The surface this binder covers on prefoldin subunit alpha from Sulfurisphaera tokodaii centres on two β-strands and the turn between them. It offers hydrophobic side chains and exposed backbone, with a glutamate in the turn and more charged residues on a neighbouring helix.

Target sequence: MSNEENQQKVVVSLEDLLAQADALKKYIDYLQKTYAELQDNIMSIDSSLQALKELQNSQELLMVGDKRGNVIFKVQGIDKAKVLVHLGLEYYAEVDPDFATKVLNDKKSELSNVLSNVEKELAKSLEAYKEIADILNQAQQQLQAQQNKGG

Starting minibinder, 90 residues: SPTPLIRKAIAIFRMIQAGVPADEVIAILKKAIADAAGNVKPEDEDAFVLLLNMLSLVQAQKKGVPIRFYDEYEEFPEYARARFGEPEAN

Predicted complex (target, then binder):
């Protein structure tokens, strides 16, 4: 092979590695965002479990109108026999509070399983990204060393 | 567009609403859960949780636990539109 053909193969190889690194960086960003969303969802379930516990123990409840608490409603006369619990997608079920607790705990357990899988995939993707970055760094150092010898 | 797992979960919910016998629904749910288990992607998480919940609730309903299923658009249309927008037209 001529020197020009070898240099074009190296350039194409580096372009492929750079494309792989970019794709992997985007995938890592997706996994990190997904991880945060799953954690937030689990925290929301914990808040709902706490609200169910307080419902059973209290005559008065406070309902917060938004995350920041700009408006708080004092609530009385809640039906403690039945609650609507989210099942997934747009679907709900009317169940007693003990069963709702069971539903929410099972949901939390499944979300935790998905989160664990995302953690494992993120770790693999970060390791793969590091390997590509090391290869690119070594190629850059080798090119820089060749230029210094020519100098 | 909805994933195959989301479409399956919606279809099974509609079977429950239509009064399909509990034993038949349970068998379909068990197969759907087994087919998806171990490979649940984040975009399918909510649908998979729905499958698990439907199985648990139909089994409980068969044992006499009073359970009523709701579609948010059917029961709370103003709230559902505020959260999800207009329902998709077919």
């Amino acid at each position: 092979m001529s020197n020009e053909e070898n240099q074009q193969k190296v350039v194409v190889s580096l372009e492929d590695l750079l494309a792989q690194a970019d794709a992997l960086k985007k995938y890592i960003d997706y996994l990190q965002k997904t991880y945060a969303e799953l954690q937030d969802n689990i925290m929301s379930i914990d808040s709902s479990l706490q609200a169910l516990k307080e419902l059973q123990n209290s005559q008065e409840l406070l309902m917060v109108g938004d995350k920041r608490g700009n408006v708080i409603f004092k609530v009385q006369g809640i039906d403690k026999a039945k609650v609507l619990v989210h099942l997934g997608l747009e679907y709900y079920a009317e169940v007693d509070p003990d069963f709702a607790t069971k539903v929410l705990n099972d949901k939390k357990s499944e979300l935790s399983n998905v989160l664990s899988n995302v953690e494992k995939e993120l770790a693999k993707s970060l390791e793969a990204y590091k390997e590509i970055a090391d290869i690119l760094n070594q190629a850059q150092q080798q090119l820089q060393a060749q230029q210094n010898k020519g100098g | 567009s909805p994933t195959p797992l989301i479409r399956k979960a919606i279809a099974i919910f509609r079977m429950i609403q239509a009064g399909v016998p509990a034993d038949e629904v349970i068998a379909i749910l068990k197969k759907a859960i087994a087919d998806a288990a171990g490979n649940v992607k984040p975009e399918d998480e909510d649908a998979f949780v729905l499958l698990l919940n439907m199985l648990s609730l139909v089994q409980a309903q068969k044992k006499g636990v009073p359970i009523r299923f709701y579609d948010e658009y059917e029961e709370f249309p103003e709230y559902a539109r505020a959260r999800f927008g207009e329902p998709e037209a077919n």

At the start, the binder's third helix lies across target L87, G88 and L89, its first helix reaches target Y91, and its strand pairs with the target backbone at Y92 and E94. Every structure and outcome here comes from computation, not from measurement. Each trial mutates the binder and is compared with the running best, which is initially the starting design.

Q: Binder V49 rests against target K107 and E110, while L50 contacts target L87, G88, L89 and Y91 and shares a backbone hydrogen bond with L87. What happens with V49Q and L50M?

A: The pair is predicted to be deleterious and is dropped. The binder cannot be placed reliably on the target, so there are no new contacts to explain the result.

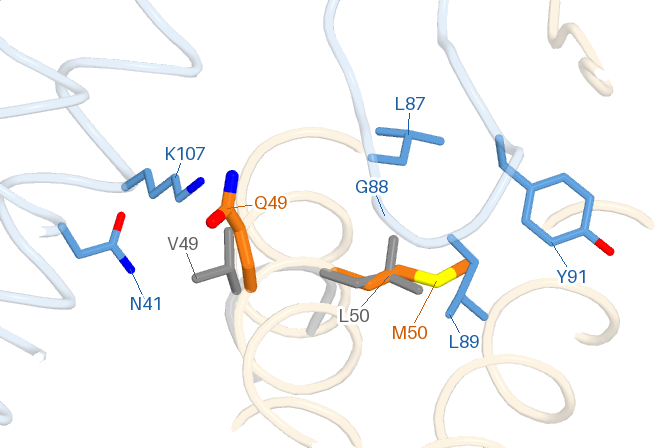
V49Q and L50M near target L87, L89, Y91 and K107, with the old binder overlaid on the new pose, old side chains gray, new ones orange and target residues blue. These views use one predicted model apiece and draw its polar contacts as dashes; the text follows the consensus of the predictions, so the two can differ.

Q: F76, in a binder loop, leans on target L84. What does adding a hydroxyl through F76Y do?

A: It is predicted to be neutral, so F76 stays. The tyrosine only grazes target L84, which suggests that close packing here contributes little.

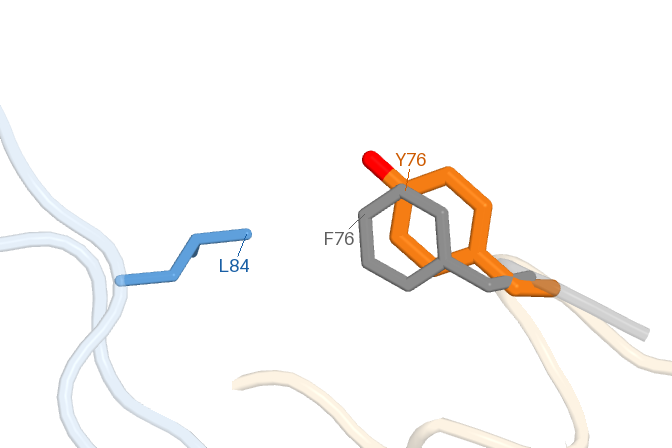
F76Y beside target L84.

Q: F69, on the binder's strand, touches target L87. How does the larger ring of F69W fare?

A: The mutation is predicted to be tolerated, but is not kept. Tryptophan still meets target L87, and its extra bulk seems to add nothing useful.

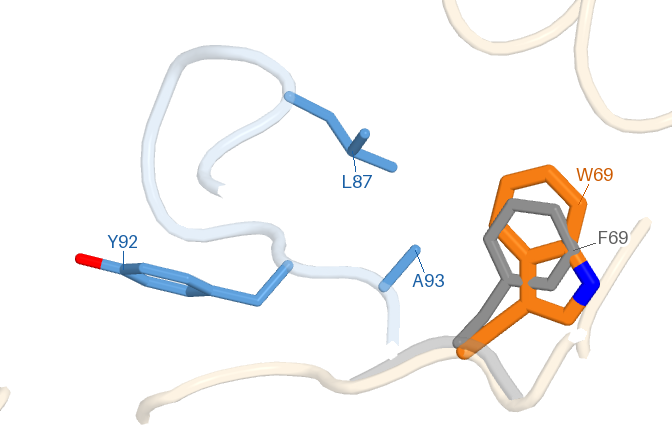
F69W with target L87, Y92 and A93.

Q: In the third helix, D46 sits against target G88 and L89 and hydrogen-bonds to the L89 backbone. V49 meets target K107 and E110, and L57 meets target L87 and F99. What follows from D46H, V49K and L57I?

A: This set is predicted to be severely damaging and is discarded. No dependable binding pose emerges. Histidine may fail to replace the aspartate's hydrogen bond, and lysine may be repelled by target K107, but the mutations cannot be judged separately.

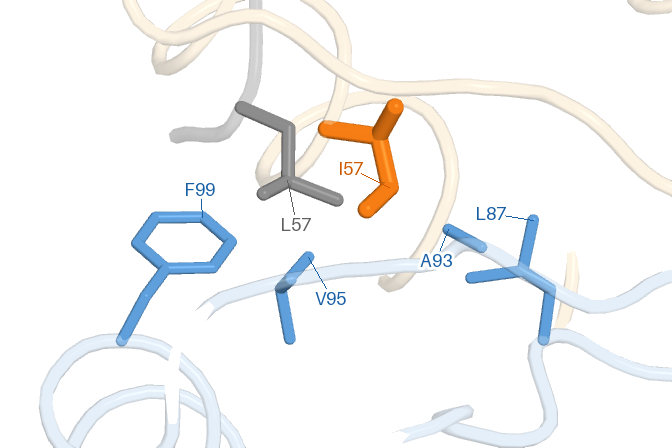
L57I among target L87, A93, V95 and F99.

Q: F13 in the first helix contacts target Y91, D46 bonds to the backbone of target L89, and A47 just brushes that leucine. What about F13V, D46N and A47L?

A: Together they are expected to reduce affinity, and none is kept. V13 still touches target Y91 and L47 packs against target L89, but N46 loses its hold on the turn. The backbone bond from binder L50 to target L87 also goes, so weaker anchoring at the turn is a plausible cause.

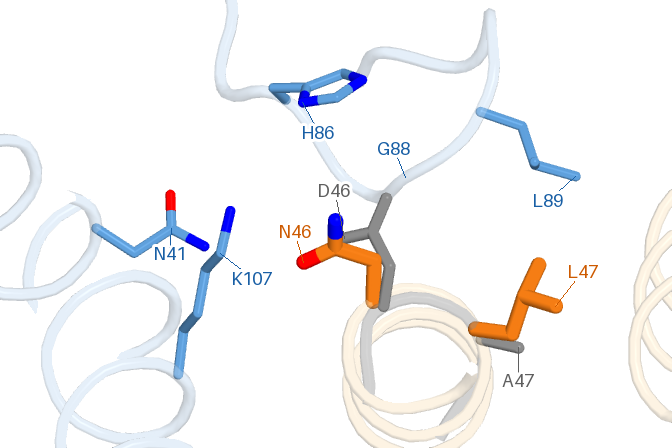
D46N and A47L with target N41, G88, L89 and K107.

Q: I6 in the first helix lightly touches target L89, L50 covers the target's turn, and L52 just reaches target E110. How do I6L, L50M and L52R compare?

A: The combination is predicted to be deleterious, leaving the running best unchanged. L6 packs against target L89, and R52 forms a salt bridge with target E110. However, binder M50 and D46 both lose their contacts with target G88 and L89 and their hydrogen bonds to the target backbone, which probably outweighs the gains.

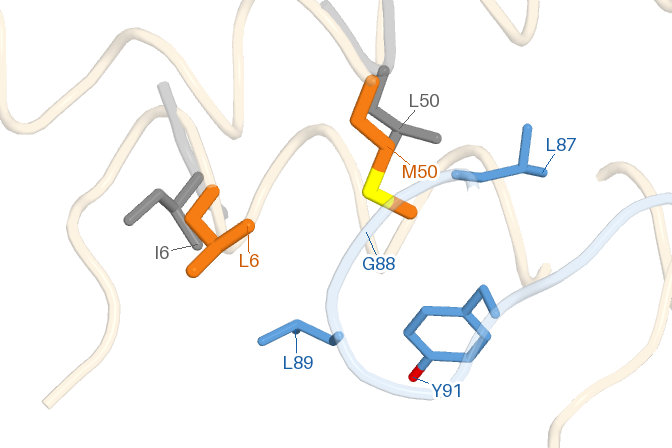
I6L and L50M around target L87, G88, L89 and Y91.

Q: The ring of binder F69 lies against target L87. What if F69V shrinks this side chain?

A: The change is predicted to be neutral and is not adopted. Valine only skims target L87, Y92 and A93, while binder L57 gains contact with A93. An aromatic ring appears dispensable here.

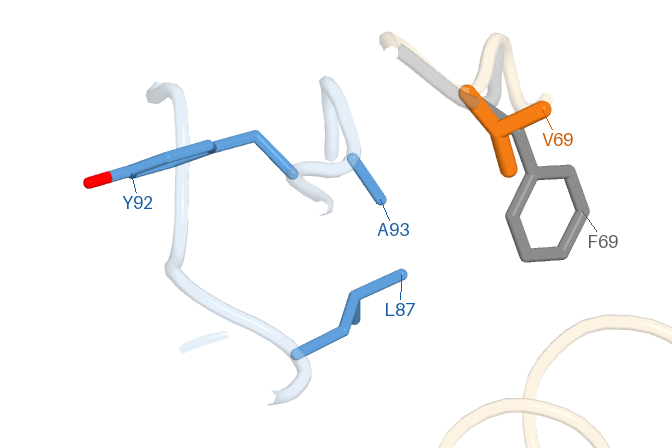
F69V near target L87, Y92 and A93.

Q: R7 in the first helix has no lasting target contact. Y70 on the strand touches target L84, Y92, A93 and E94, hydrogen-bonding to E94 and pairing with the Y92 backbone. What do R7K and Y70V bring?

A: They are expected to enhance affinity, and this design becomes the running best. K7 has no lasting contact either, while V70 keeps the backbone bond and the packing with target L84 and Y92. Valine's β-branched shape favors strands and may steady this pairing, though a contribution from R7K cannot be excluded.

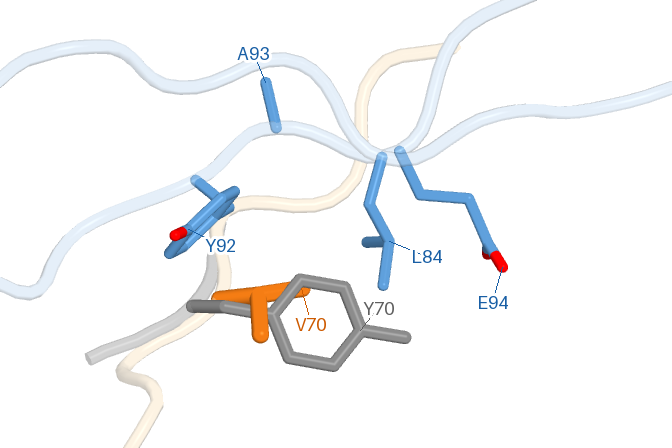
Y70V with target L84, Y92, A93 and E94.

Q: Binder L50 spans target L87, G88, L89 and Y91, and binder F69 also touches L87. What is the effect of L50M with F69W?

A: The pair is predicted to be damaging and is set aside. Both residues keep their contacts, so these do not explain the drop, although binder L57 loses target L87. Since F69W alone is tolerated in the starting design, suspicion falls on methionine, whose flexible chain may fit the turn less firmly than leucine.

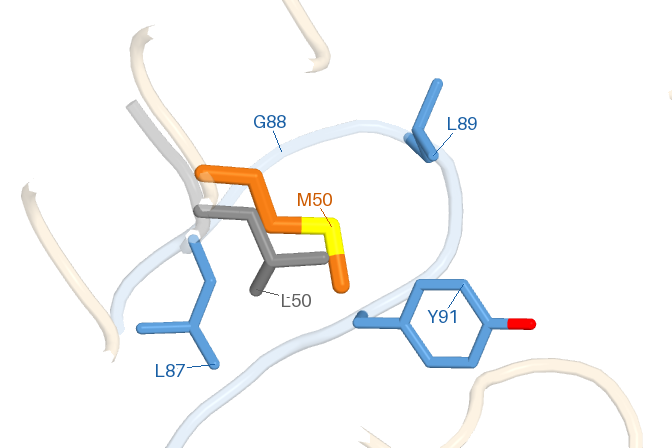
L50M against target L87, G88, L89 and Y91.

Q: In the running best, R83 in the fourth helix makes only glancing contact with target Y92. Does R83L matter?

A: It is predicted to be neutral, and arginine stays. Leucine makes no persistent target contact, consistent with a peripheral position.

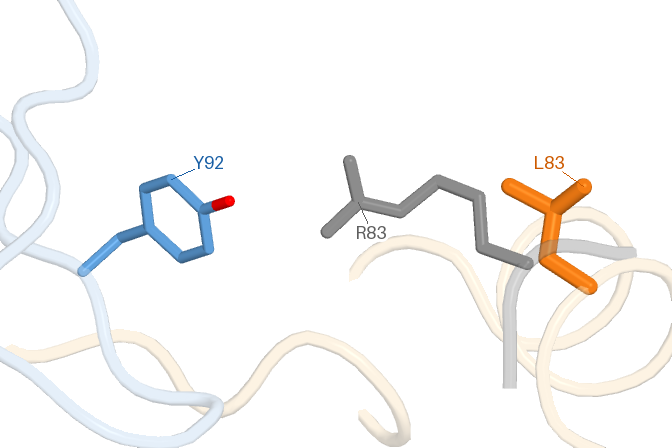
R83L near target Y92.

Q: Binder F48 grazes target E110, V49 rests on target K107, and R83 brushes target Y92. How do F48H, V49F and R83T fare?

A: The set is predicted to be tolerated, but is not carried forward. H48 remains marginal, T83 has no stable contact, and F49 spreads across target K107, E110 and L111. There seems to be room for bulk at position 49, with no evident reward.

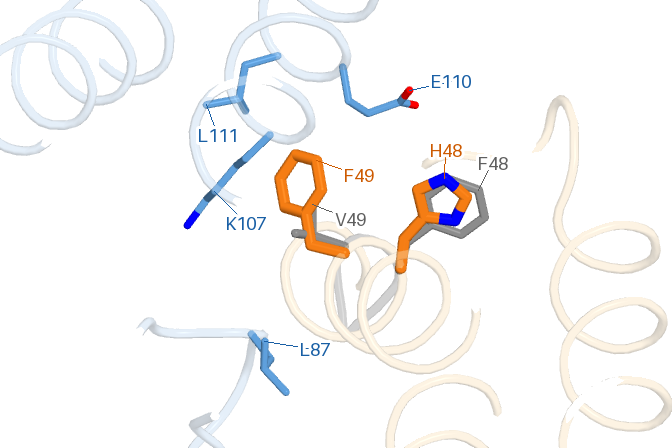
F48H and V49F with target K107, E110 and L111.

Q: I10 in the first helix sits against target Y91. What happens when I10R puts a charge there?

A: This mutation is predicted to be advantageous and joins the running best. Arginine keeps the contact with target Y91 and adds a salt bridge to target E90. Its long chain probably supplies the packing while its positive tip complements the acidic turn.

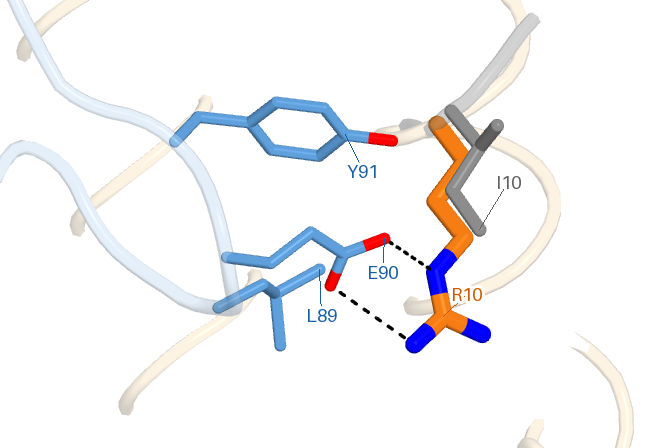
I10R with target L89, E90 and Y91.

Q: Binder I6 now packs against target L89. What does I6M do?

A: The swap is predicted to be neutral and is not retained. Methionine touches the same leucine, suggesting that the exact shape matters little here.

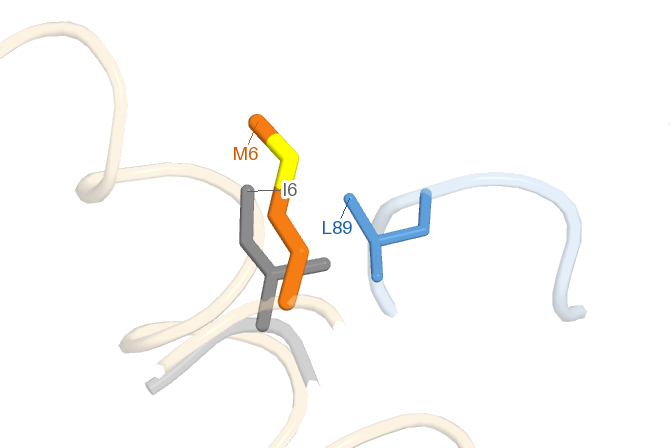
I6M beside target L89.

Q: Binder I6 touches target L89, D46 packs against target G88 and L89 and bonds to the latter's backbone, and loop residue Y73 leans on target E90. What results from I6K, D46E and Y73G?

A: Together they are predicted to be tolerated, and the running best stands. K6 still meets target L89, while G73 loses contact. E46 gives up the packing but preserves the hydrogen bond, which may be what counts most at this position.

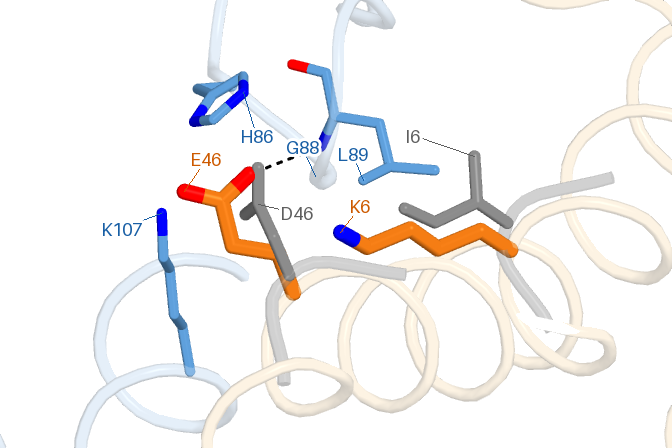
I6K and D46E near target H86, G88, L89 and K107.

Q: Binder A47 contacts target L89, L50 covers the turn and bonds to target L87, and Y73 touches target E90. How about A47M, L50Y and Y73K?

A: They are expected to reduce affinity slightly and are dropped. M47 keeps its contact, and K73 gains a salt bridge with target E90. Y50, however, loses target L89 and the backbone bond to L87, and binder D46 loses its hydrogen bond too. The bulky ring may keep the helix from seating closely.

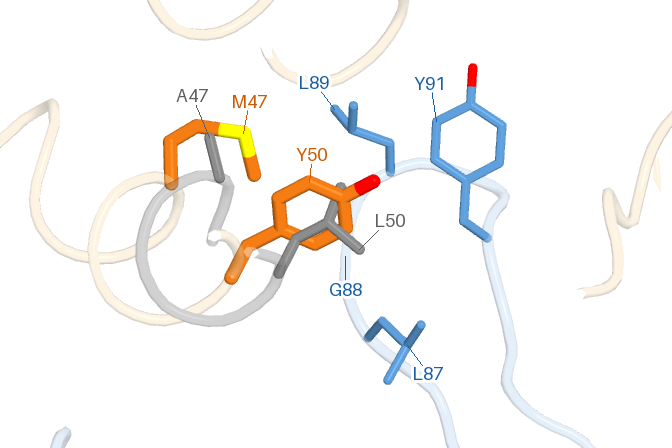
A47M and L50Y with target L87, G88, L89 and Y91.

Q: Binder F69 still rests on target L87. What does F69W do now that K7, R10 and V70 are in place?

A: Again it is predicted to be neutral, so phenylalanine remains. Tryptophan keeps the contact with target L87. This strengthens the inference that L50M causes the decline when paired with F69W.

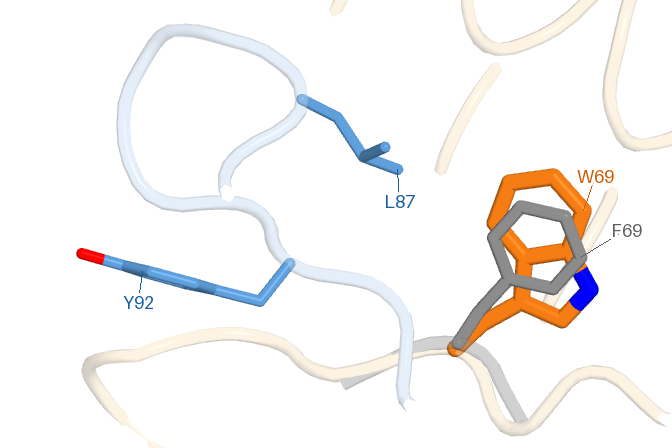
F69W beside target L87 and Y92.

Q: Q17 in the first helix has no regular target partner, and V49 lies against target K107. What comes of Q17R and V49E?

A: The pair is predicted to be neutral and is not kept. R17 finds no partner either, while E49 forms a salt bridge with target K107. An exposed ion pair may only just repay the cost of displacing water.

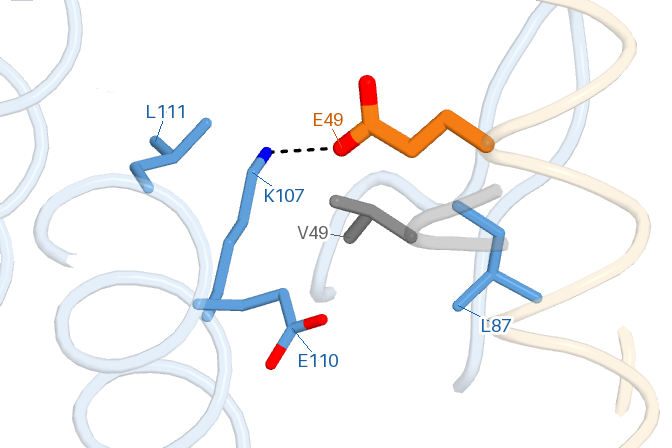
V49E near target K107, E110 and L111.

Q: Binder V49 and L52 touch target K107 and E110, respectively. Loop residue E72 contacts target E90 and Y92 and pairs with the E90 backbone. What do V49E, L52R and E72A do?

A: The combination is predicted to be advantageous and becomes the running best. E49 forms a salt bridge with target K107, as does R52 with target E110. A72 keeps the backbone bond and the contact with target Y92 while removing a negative charge near target E90. Better charge matching is a likely reason, but no single mutation can be credited, since V49E also appears in a neutral trial and L52R in a deleterious one.

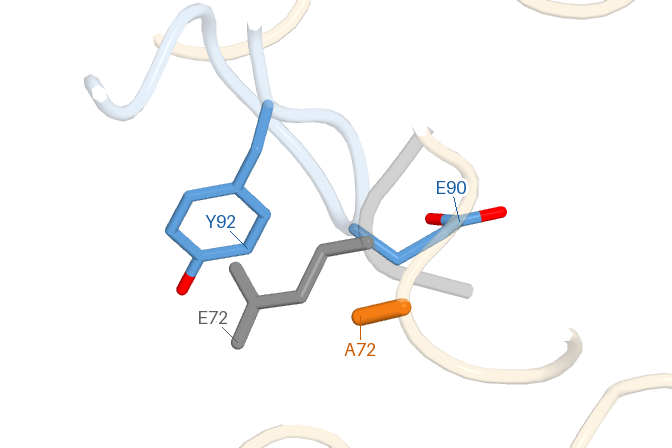
E72A with target E90 and Y92.

This last design is the overall best, carrying R7K, I10R, V49E, L52R, Y70V and E72A. It is predicted to be far better than the start, and its interface is modelled with moderate confidence.

Final sequence: SPTPLIKKARAIFRMIQAGVPADEVIAILKKAIADAAGNVKPEDEDAFELLRNMLSLVQAQKKGVPIRFVDAYEEFPEYARARFGEPEAN

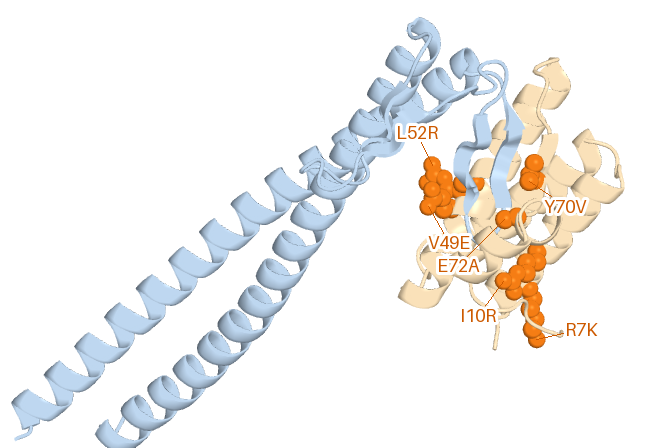
The final complex, with the target pale blue, the binder pale orange and the side chains that differ from the start as orange spheres.

Against this target, the predictions favor a binder that sits closely on the turn. Leucine at binder position 50 covers target L87, G88, L89 and Y91, and an acidic residue at 46 bonds to the L89 backbone. Binder F13, N53 and L57 extend the packing over target Y91, L87 and F99. Binder positions 68, 70 and 72 pair with the target backbone, and small side chains suffice at 70 and 72.

Around this core, the predictions favor complementary charge: most clearly arginine at binder position 10 for target E90, and, as a group, glutamate at 49 for target K107, arginine at 52 for target E110 and alanine at 72. Binder positions 6, 69, 76 and 83 accept substitutions with little predicted effect. The changes to avoid are methionine or tyrosine at 50, histidine or asparagine at 46, and possibly glutamine or lysine at 49. Every variant containing one is predicted to be worse, although each also carries other mutations.